Mutating a minibinder against a Streptomyces EF-hand protein

The target is an EF-hand domain-containing protein from Streptomyces, and the sequence used here may be just one domain of it.

Target sequence: MSQTFLERKIARCFDLLDRNSDGDLSRDDCVALARAAADASGFAAESADARRVHDAYIRLWEVLLAPMDSDGNGRISRDEYVTAVTGLSADPDGYADSLGVAVDAFVEAGDADRDGRLSQPEFWALYRATFPSLGREEIVDAFRHLDRNGDGHLTRQELSQSIREYLLSEDVNAPGNWFLGRVDI

Starting minibinder, 71 residues: PSLAEKLLEEMEEMVEEALKNANEYQKKLLKDNLKFHEGKVKRAAESGLSEEEADKIKDEFEDGVYEVMNQ

The predicted pose of the binder on its target:
């Protein structure tokens, strides 16, 4: 059974988030991601910044990810994730709020100087911590394509648009397709 | 000078050298890379910067300079 372009992108996102390759995402995985991202951005473990990152990732779990757990076992399988995220694209008017918590988590974790934008080193640190299996070239290519105006920074709006394009759109020409590096078309 | 002061000076010297061959886009990125890692050094120093932490930050900073200059 062949997957659509969108389903392949969604599955790739799951596979990259599943850092220990155990086939599931859990609340503990979100806590671990928050810790790794805050450490990469240089936030001390007991700091207000680290707490904001933790709280943003817990909101990501509670609002977006936990509802995908159809059998209530506290873990989200690859198939549950792909089905649920694909379902978000079928409701174009409602999906922005659901993905907003993911954008918030990335911004809280990566925006080390809190100027509302991600510089290249902030993006690099965030991606290395979040997606350790992504190659160096993939991260560089992602930033280059997502930085649509070439000013060396990603705004929250650019990140939000890229995440929506990657996870919700079949458009093979969308710049957001570079969100996790090059995707085969 | 403290470990943190030495590291900040080394990073500033490395960026100063890289800027000599940087185009305008690379200059923006080099300055951002310096700002980011200086922030990490200063925050770590508030809790006592170890040599292990300093080496890690220095390695990350150097990787960042390399990435900027090879774009």
């Amino acid at each position: 059974m062949s997957q659509t372009f969108l389903e392949r992108k969604i599955a790739r996102c799951f596979d990259l988030l599943d850092r220990n390759s155990d086939g599931d995402l859990s609340r503990d995985d979100c806590v671990a991601l928050a810790r790794a991202a805050a450490d990469a951005s240089g936030f001390a473990a007991e700091s207000a910044d680290a707490r904001r990152v933790h709280d943003a990732y817990i909101r990501l779990w509670e609002v977006l990810l936990a509802p995908m757990d159809s059998d209530g076992n506290g873990r989200i399988s690859r198939d549950e994730y792909v089905t649920a995220v694909t379902g978000l694209s079928a409701d174009p008017d409602g999906y922005a709020d659901s993905l907003g918590v993911a954008v918030d988590a990335f911004v809280e974790a990566g925006d080390a100087d809190r100027d509302g934008r991600l510089s290249q080193p902030e993006f690099w640190a965030l991606y290395r911590a979040t997606f350790p299996s992504l190659g160096r070239e993939e991260i560089v290519d992602a930033f280059r394509h997502l930085d649509r105006n070439g000013d060396g920074h990603l705004t929250r709006q650019e990140l939000s648009q890229s995440i929506r394009e990657y996870l919700l759109s079949e458009d093979v020409n969308a710049p957001g397709n570079w969100f996790l590096g090059r995707v085969d078309i | 000078p403290s470990l943190a002061e030495k590291l900040l000076e080394e990073m500033e010297e490395m960026v100063e050298e890289a800027l000599k061959n940087a185009n305008e886009y690379q200059k923006k990125l080099l300055k951002d890379n310096l700002k980011f890692h200086e922030g990490k050094v200063k925050r770590a120093a508030e809790s006592g910067l170890s040599e292990e932490e300093a080496d890690k930050i220095k390695d990350e900073f150097e990787d960042g300079v390399y990435e900027v200059m090879n774009q």

The site on the target combines helical residues, including S41, Q120, P121, E122, A125 and R136, with loop residues such as G42, D113, D147 and G150 to G152, and the strand residues S119 and H153.

The starting binder meets this surface mainly through its second helix. Its Y25 hydrogen-bonds to target D147, its L29 rests against Q120, and its D32 lies on S119 and P121 while hydrogen-bonding to H153. Further along, binder K35 pairs with target D113, and binder F36 sits among target S41, A112, P121, E122 and A125. From the third helix, E67 forms a salt bridge with target R136.

Every structure and outcome here is a prediction, with no affinity measurement behind it. Each variant is made from the current lead, the best design so far, and compared with it.

What happens with G64M, which puts a methionine in place of a glycine in the binder's third helix?

Result: The variant ranks about the same, and the starting design remains the current lead. Neither residue makes a steady contact with the target. Elsewhere, binder N33 gains contacts with target Q120 and P121, and binder E67 with V140, while the binder loses its salt bridge to D113 and its packing against S119 and A112. These shifts may simply offset one another.

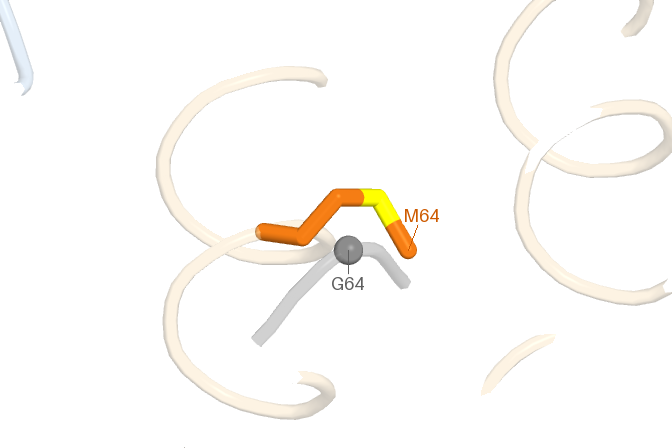
Binder mutation G64M, with the old side chain gray and the new one orange; target residues, blue in close-ups, are too distant to be drawn here. Dashes in these pictures mark polar contacts in a single prediction; the description keeps to bonds found in a majority of the models.

What does D63E do, lengthening the neighboring acidic side chain by one carbon?

Result: It is about level by the score and is not kept. Binder D63 has no steady partner in the starting design, whereas E63 reaches target R136 and forms a salt bridge. Binder E67 already pairs with that arginine, so another acid may have little to add.

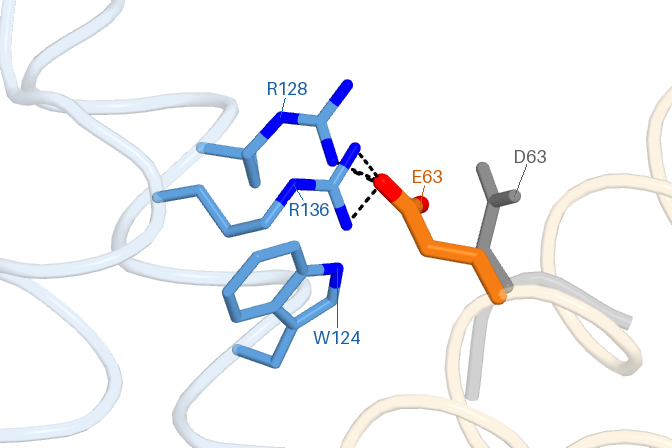
Binder mutation D63E with target W124, R128 and R136.

How does R43T fare, trading a long, charged side chain in the binder's second helix for a short, polar one?

Result: Predicted binding is essentially unchanged, and the current lead keeps its arginine. R43 hydrogen-bonds to the backbone of target S41 and G42, while threonine only grazes G42 and A44. Those hydrogen bonds appear to contribute little, perhaps because holding a flexible arginine in place costs about as much as they return.

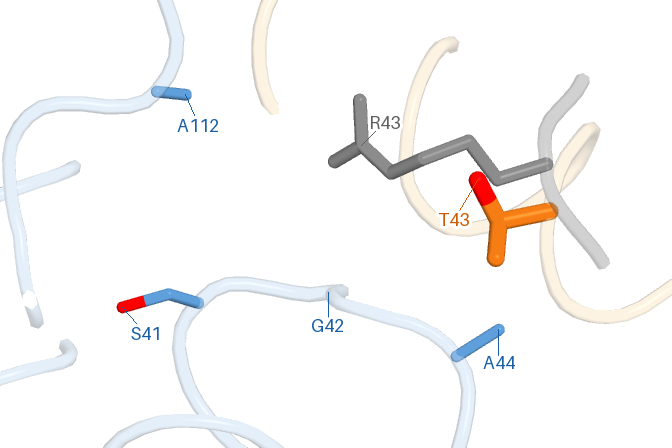
Binder mutation R43T with target S41, G42, A44 and A112.

And F36N, which exchanges an aromatic ring in the same helix for a small amide?

Result: This variant ranks far worse and is dropped. Binder F36 lies against target S41, A112, P121, E122 and A125, and with asparagine there the binder cannot be placed reliably on the target. The likely reason is that the proline and alanines offer a nonpolar surface, which a broad ring covers well and a small polar group does not.

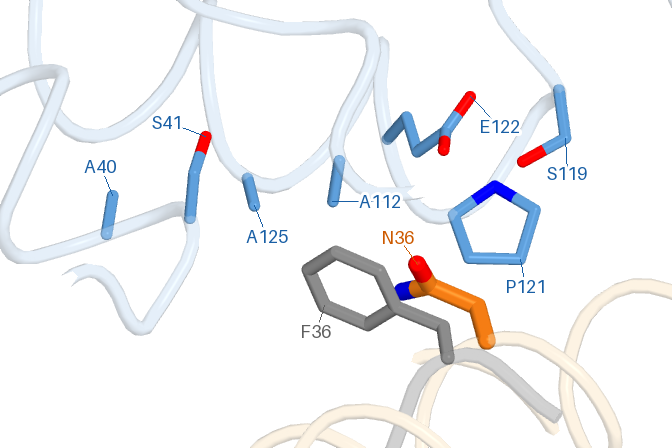
Binder mutation F36N with target residues including S41, A112, P121, E122 and A125.

What follows from K28Y, a lysine changed to tyrosine earlier in the binder's second helix?

Result: The mutation is predicted to impair binding severely, so K28 stays. The lysine only brushes target D151, yet the tyrosine variant has no dependable docked arrangement. So light a contact does not explain the loss, although a flexible, positive side chain may suit this acidic loop better than a bulky ring.

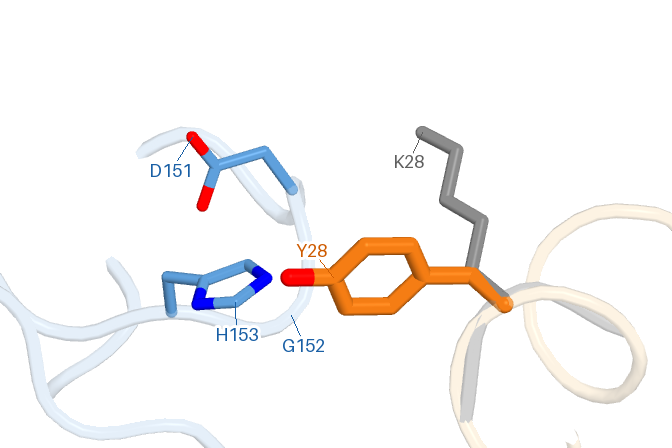
Binder mutation K28Y, with the variant laid onto the earlier design's pose, beside target D151, G152 and H153.

Where does N33L rank, with leucine replacing an asparagine in the binder's second helix?

Result: It ranks better and becomes the current lead. Binder N33 scarcely reaches target P121, whereas L33 packs against it. A hydrocarbon side chain is plausibly a better partner for the nonpolar proline ring than an amide is. The gain comes even though binder Y25 loses its hydrogen bond to target D147.

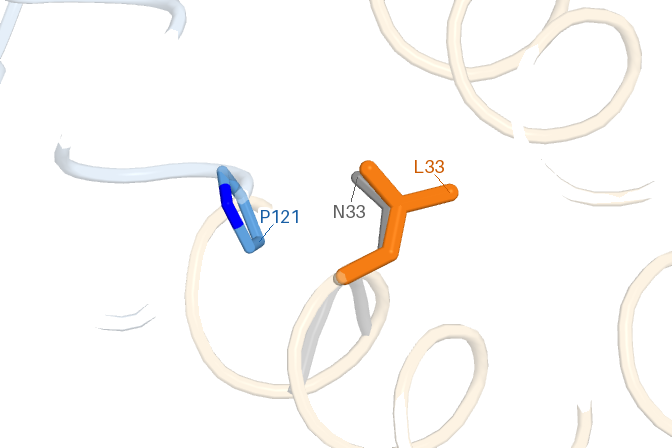
Binder mutation N33L with target P121.

With L33 in place, what does D32Y do at the adjacent binder position?

Result: The variant underperforms in silico and is set aside. In the current lead, D32 rests on target S119 and P121. Tyrosine keeps those contacts, extends to G152 and H153, and hydrogen-bonds to H153 and the backbone of D151. Binder Y25 also recovers its bond to target D147, while binder Q71 loses its bond to Q120. The contacts alone do not account for the decline, a reminder that a busier interface need not rank higher.

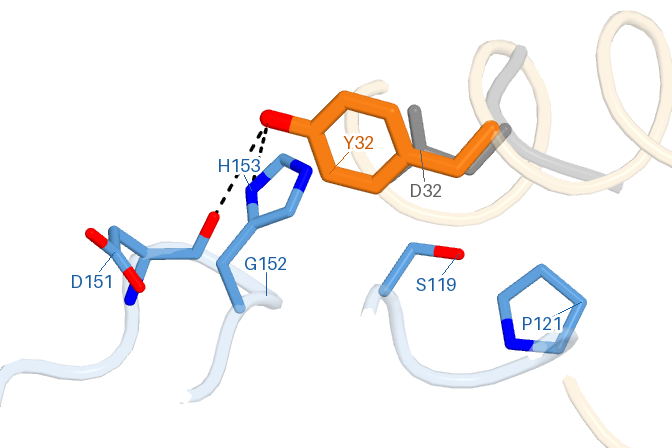
Binder mutation D32Y with target S119, P121, D151, G152 and H153.

What about F36K, which gives the binder a long, positive side chain in place of the ring?

Result: It is far inferior by the score, and F36 is retained. The phenylalanine contacts target S41, P121, E122 and A125, while the lysine variant yields no trustworthy model of the complex. Lysine could in principle pair with E122, but its outcome, together with that of asparagine, suggests that this patch needs nonpolar bulk.

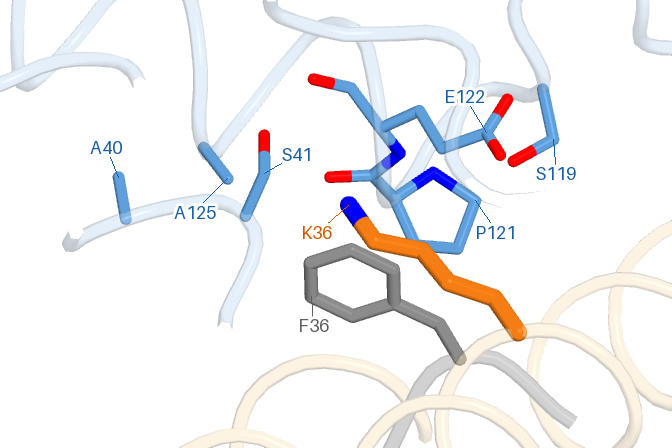
Binder mutation F36K with target residues including S41, P121, E122 and A125.

How does K35Y compare, replacing the binder's preceding lysine with tyrosine?

Result: It ranks worse and is not carried forward. K35 both lies against target D113 and forms a salt bridge with it. Tyrosine still touches D113 but has no positive charge to offer, so the lost charge pairing is the probable cost.

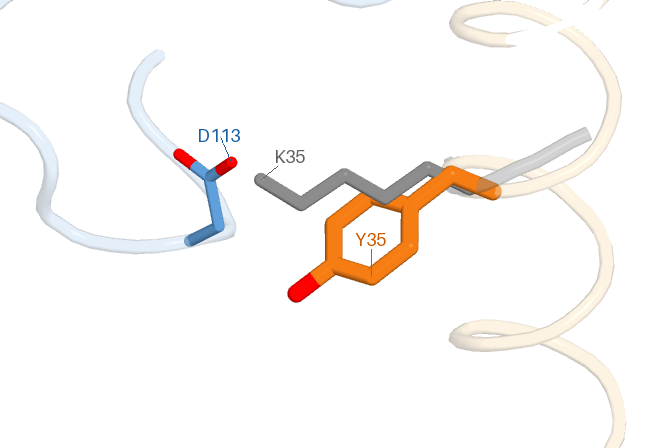
Binder mutation K35Y with target D113.

Back on the binder's third helix, what comes of D63F, an acid exchanged for an aromatic ring?

Result: The mutation is predicted to impair binding, and D63 stays. In the current lead, unlike the starting design, D63 forms a salt bridge with target R136. Phenylalanine merely leans on that arginine, and binder F36 loses touch with target S41. Since glutamate is tolerated here in the starting design, an acid of either length seems to suit this position better than a nonpolar ring.

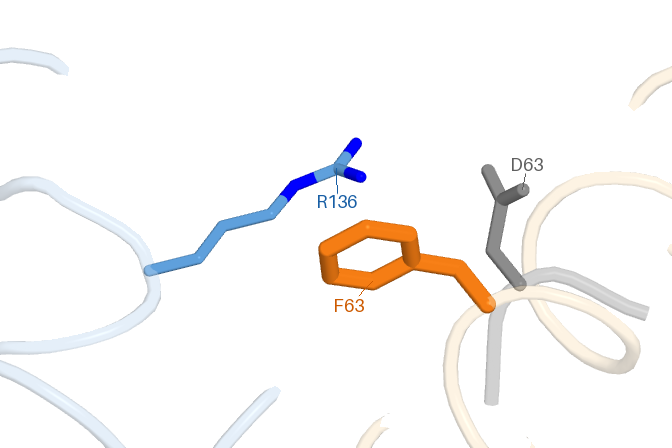
Binder mutation D63F with target R136.

What does D32I bring, placing a branched, nonpolar side chain in the binder's second helix?

Result: This variant is inferior by the score and is discarded. Where D32 lies on target S119 and P121, I32 contacts target A84, because the binder is modelled in a different pose. Isoleucine may fit poorly among the polar groups of the original site, though with the whole binder displaced the outcome cannot be pinned on a single contact.

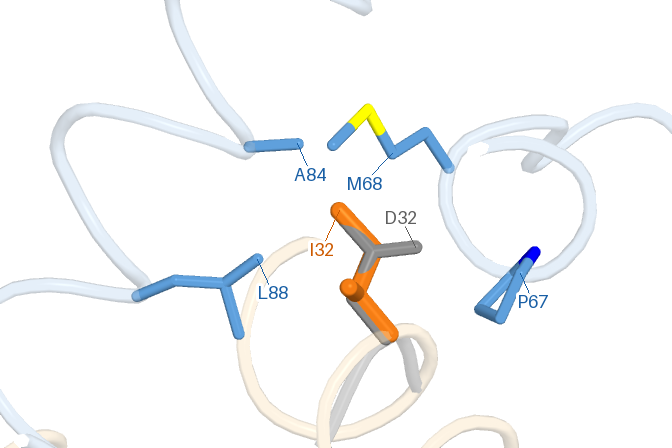
Binder mutation D32I, with the old binder laid onto the new pose, beside target P67, M68, A84 and L88.

And D32N, which turns the same aspartate into its amide?

Result: It ranks far better, and the current lead now carries D32N/N33L. N32 stays against target S119 and P121 and adds hydrogen bonds to Q120 and the backbone of G152. Nearby, binder Y25 regains its bond to target D147, binder K28 bonds to the backbone of target G150, and the backbone of binder L29 bonds to target Q120. In exchange, binder L33 and F36 lose their packing on target P121 and S41 respectively, and binder Q71 loses its bond to Q120.

Asparagine is about the size of aspartate, but it can donate hydrogen bonds and brings no negative charge toward the target's acidic loop. Removing the charge cannot be the whole story, since tyrosine and isoleucine do that too. The position appears to favor a side chain that is compact, neutral and polar all at once.

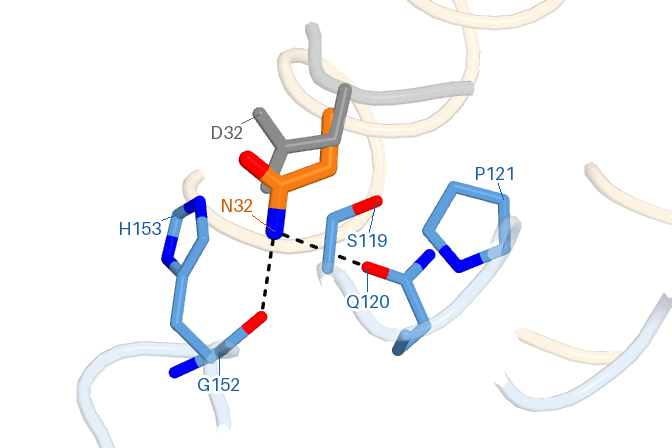
Binder mutation D32N with target S119, Q120, P121, G152 and H153.

What is the effect of K28M, which keeps a long side chain on the binder's second helix but removes its charge?

Result: The variant underperforms in silico by a wide margin and is dropped. K28 now hydrogen-bonds to the backbone of target G150 and lies along D151. Methionine touches D151 and G152 but cannot donate that bond. Binder Y25 also loses its hold on target D147 and G150, and binder L29 its backbone bond to Q120, despite new contacts from binder F36 and Q71. Taken with K28Y, this suggests that the lysine's amino group helps seat this end of the helix against the loop.

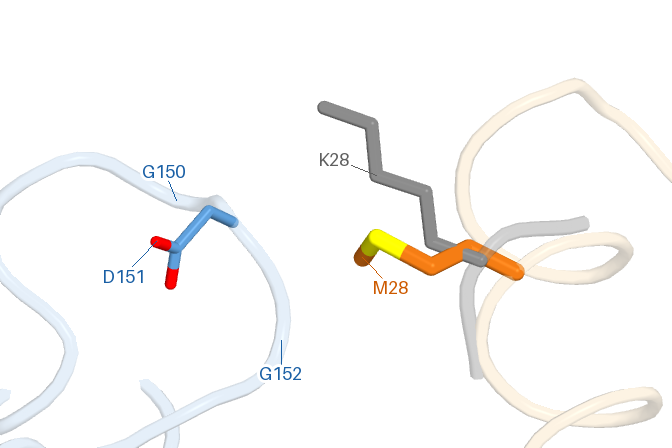
Binder mutation K28M with target G150, D151 and G152.

How does G64M, in the binder's third helix, fare on the D32N/N33L background?

Result: Here it ranks far worse, and glycine is kept. G64 now just skims target W124. Methionine packs against that tryptophan, but binder V68 loses contact with it, and binder L29 and N32 lose their hydrogen bonds to target Q120. Renewed packing by binder L33 and F36 does not compensate. The larger side chain probably nudges the binder out of position, whereas in the starting design it has no steady target contact and appears to have room. A mutation's effect can depend on the design that receives it.

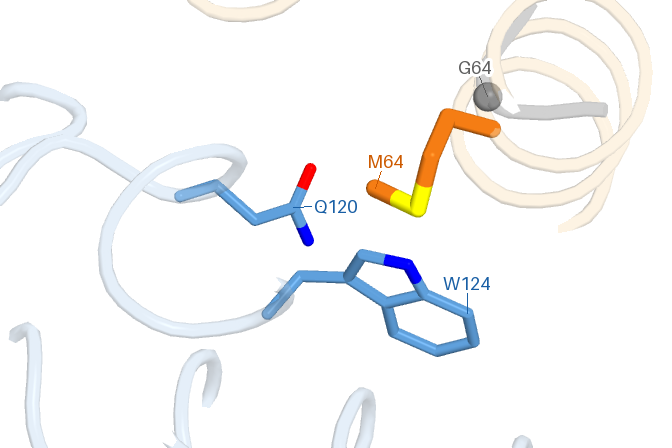
Binder mutation G64M with target Q120 and W124.

What happens with L29V, which shortens a nonpolar side chain in the binder's second helix?

Result: It is predicted to impair binding greatly, so L29 remains. Leucine rests on target Q120 and hydrogen-bonds to it through the backbone, while valine keeps only the packing. The bonds from binder Y25 to target D147 and from binder N32 to target G152 also disappear, although binder L33 and F36 gain packing. Valine branches close to the backbone and is less at home in a helix, so it may disturb the geometry those bonds need.

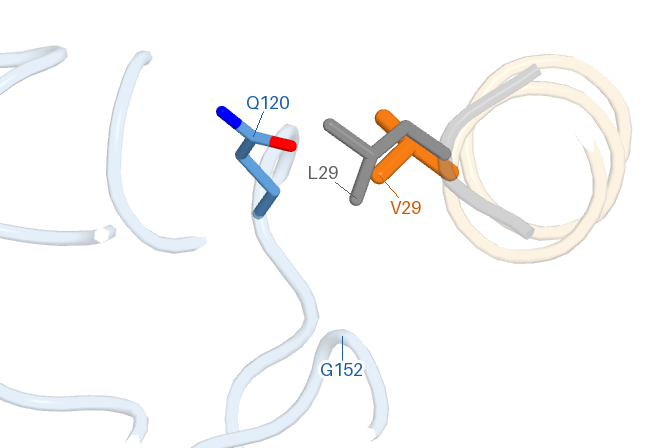
Binder mutation L29V with target Q120 and G152.

The best design overall is D32N/N33L, which ranks far better than the start and has a confidently predicted interface.

Final sequence: PSLAEKLLEEMEEMVEEALKNANEYQKKLLKNLLKFHEGKVKRAAESGLSEEEADKIKDEFEDGVYEVMNQ

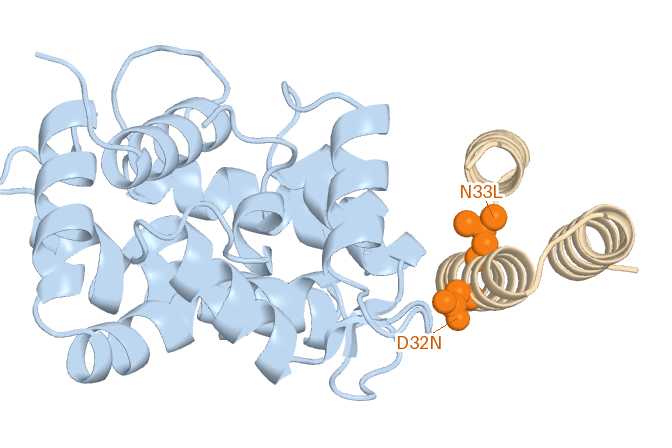
The final complex, with the target pale blue, the binder pale orange and the changed side chains, N32 and L33, as orange spheres.

What, then, does this target want from a binder? The predictions favor a second helix that combines hydrogen bonding with a nonpolar anchor. At binder position 32 they favor a compact, neutral amide linking target Q120 and G152, and at 36 an aromatic ring over target P121, E122 and A125. They prefer lysine at 28, facing target G150 and D151, lysine at 35, paired with target D113, and leucine at 29, against target Q120. Leucine at binder position 33 helps when introduced, though its P121 contact is absent from the final model.

Binder Y25, E67, V68 and Q71 complete the modelled interface at target D147, G150, W124, R136 and V140, but no variant tests them. Binder R43 appears replaceable by threonine, and position 63 accepts either acid, at least in the starting design.

The predictions disfavor asparagine or lysine at binder position 36, bulky or nonpolar residues at 32, loss of the lysines at 28 and 35, valine at 29, phenylalanine at 63, and a large side chain at 64 once the third helix lies close to target W124.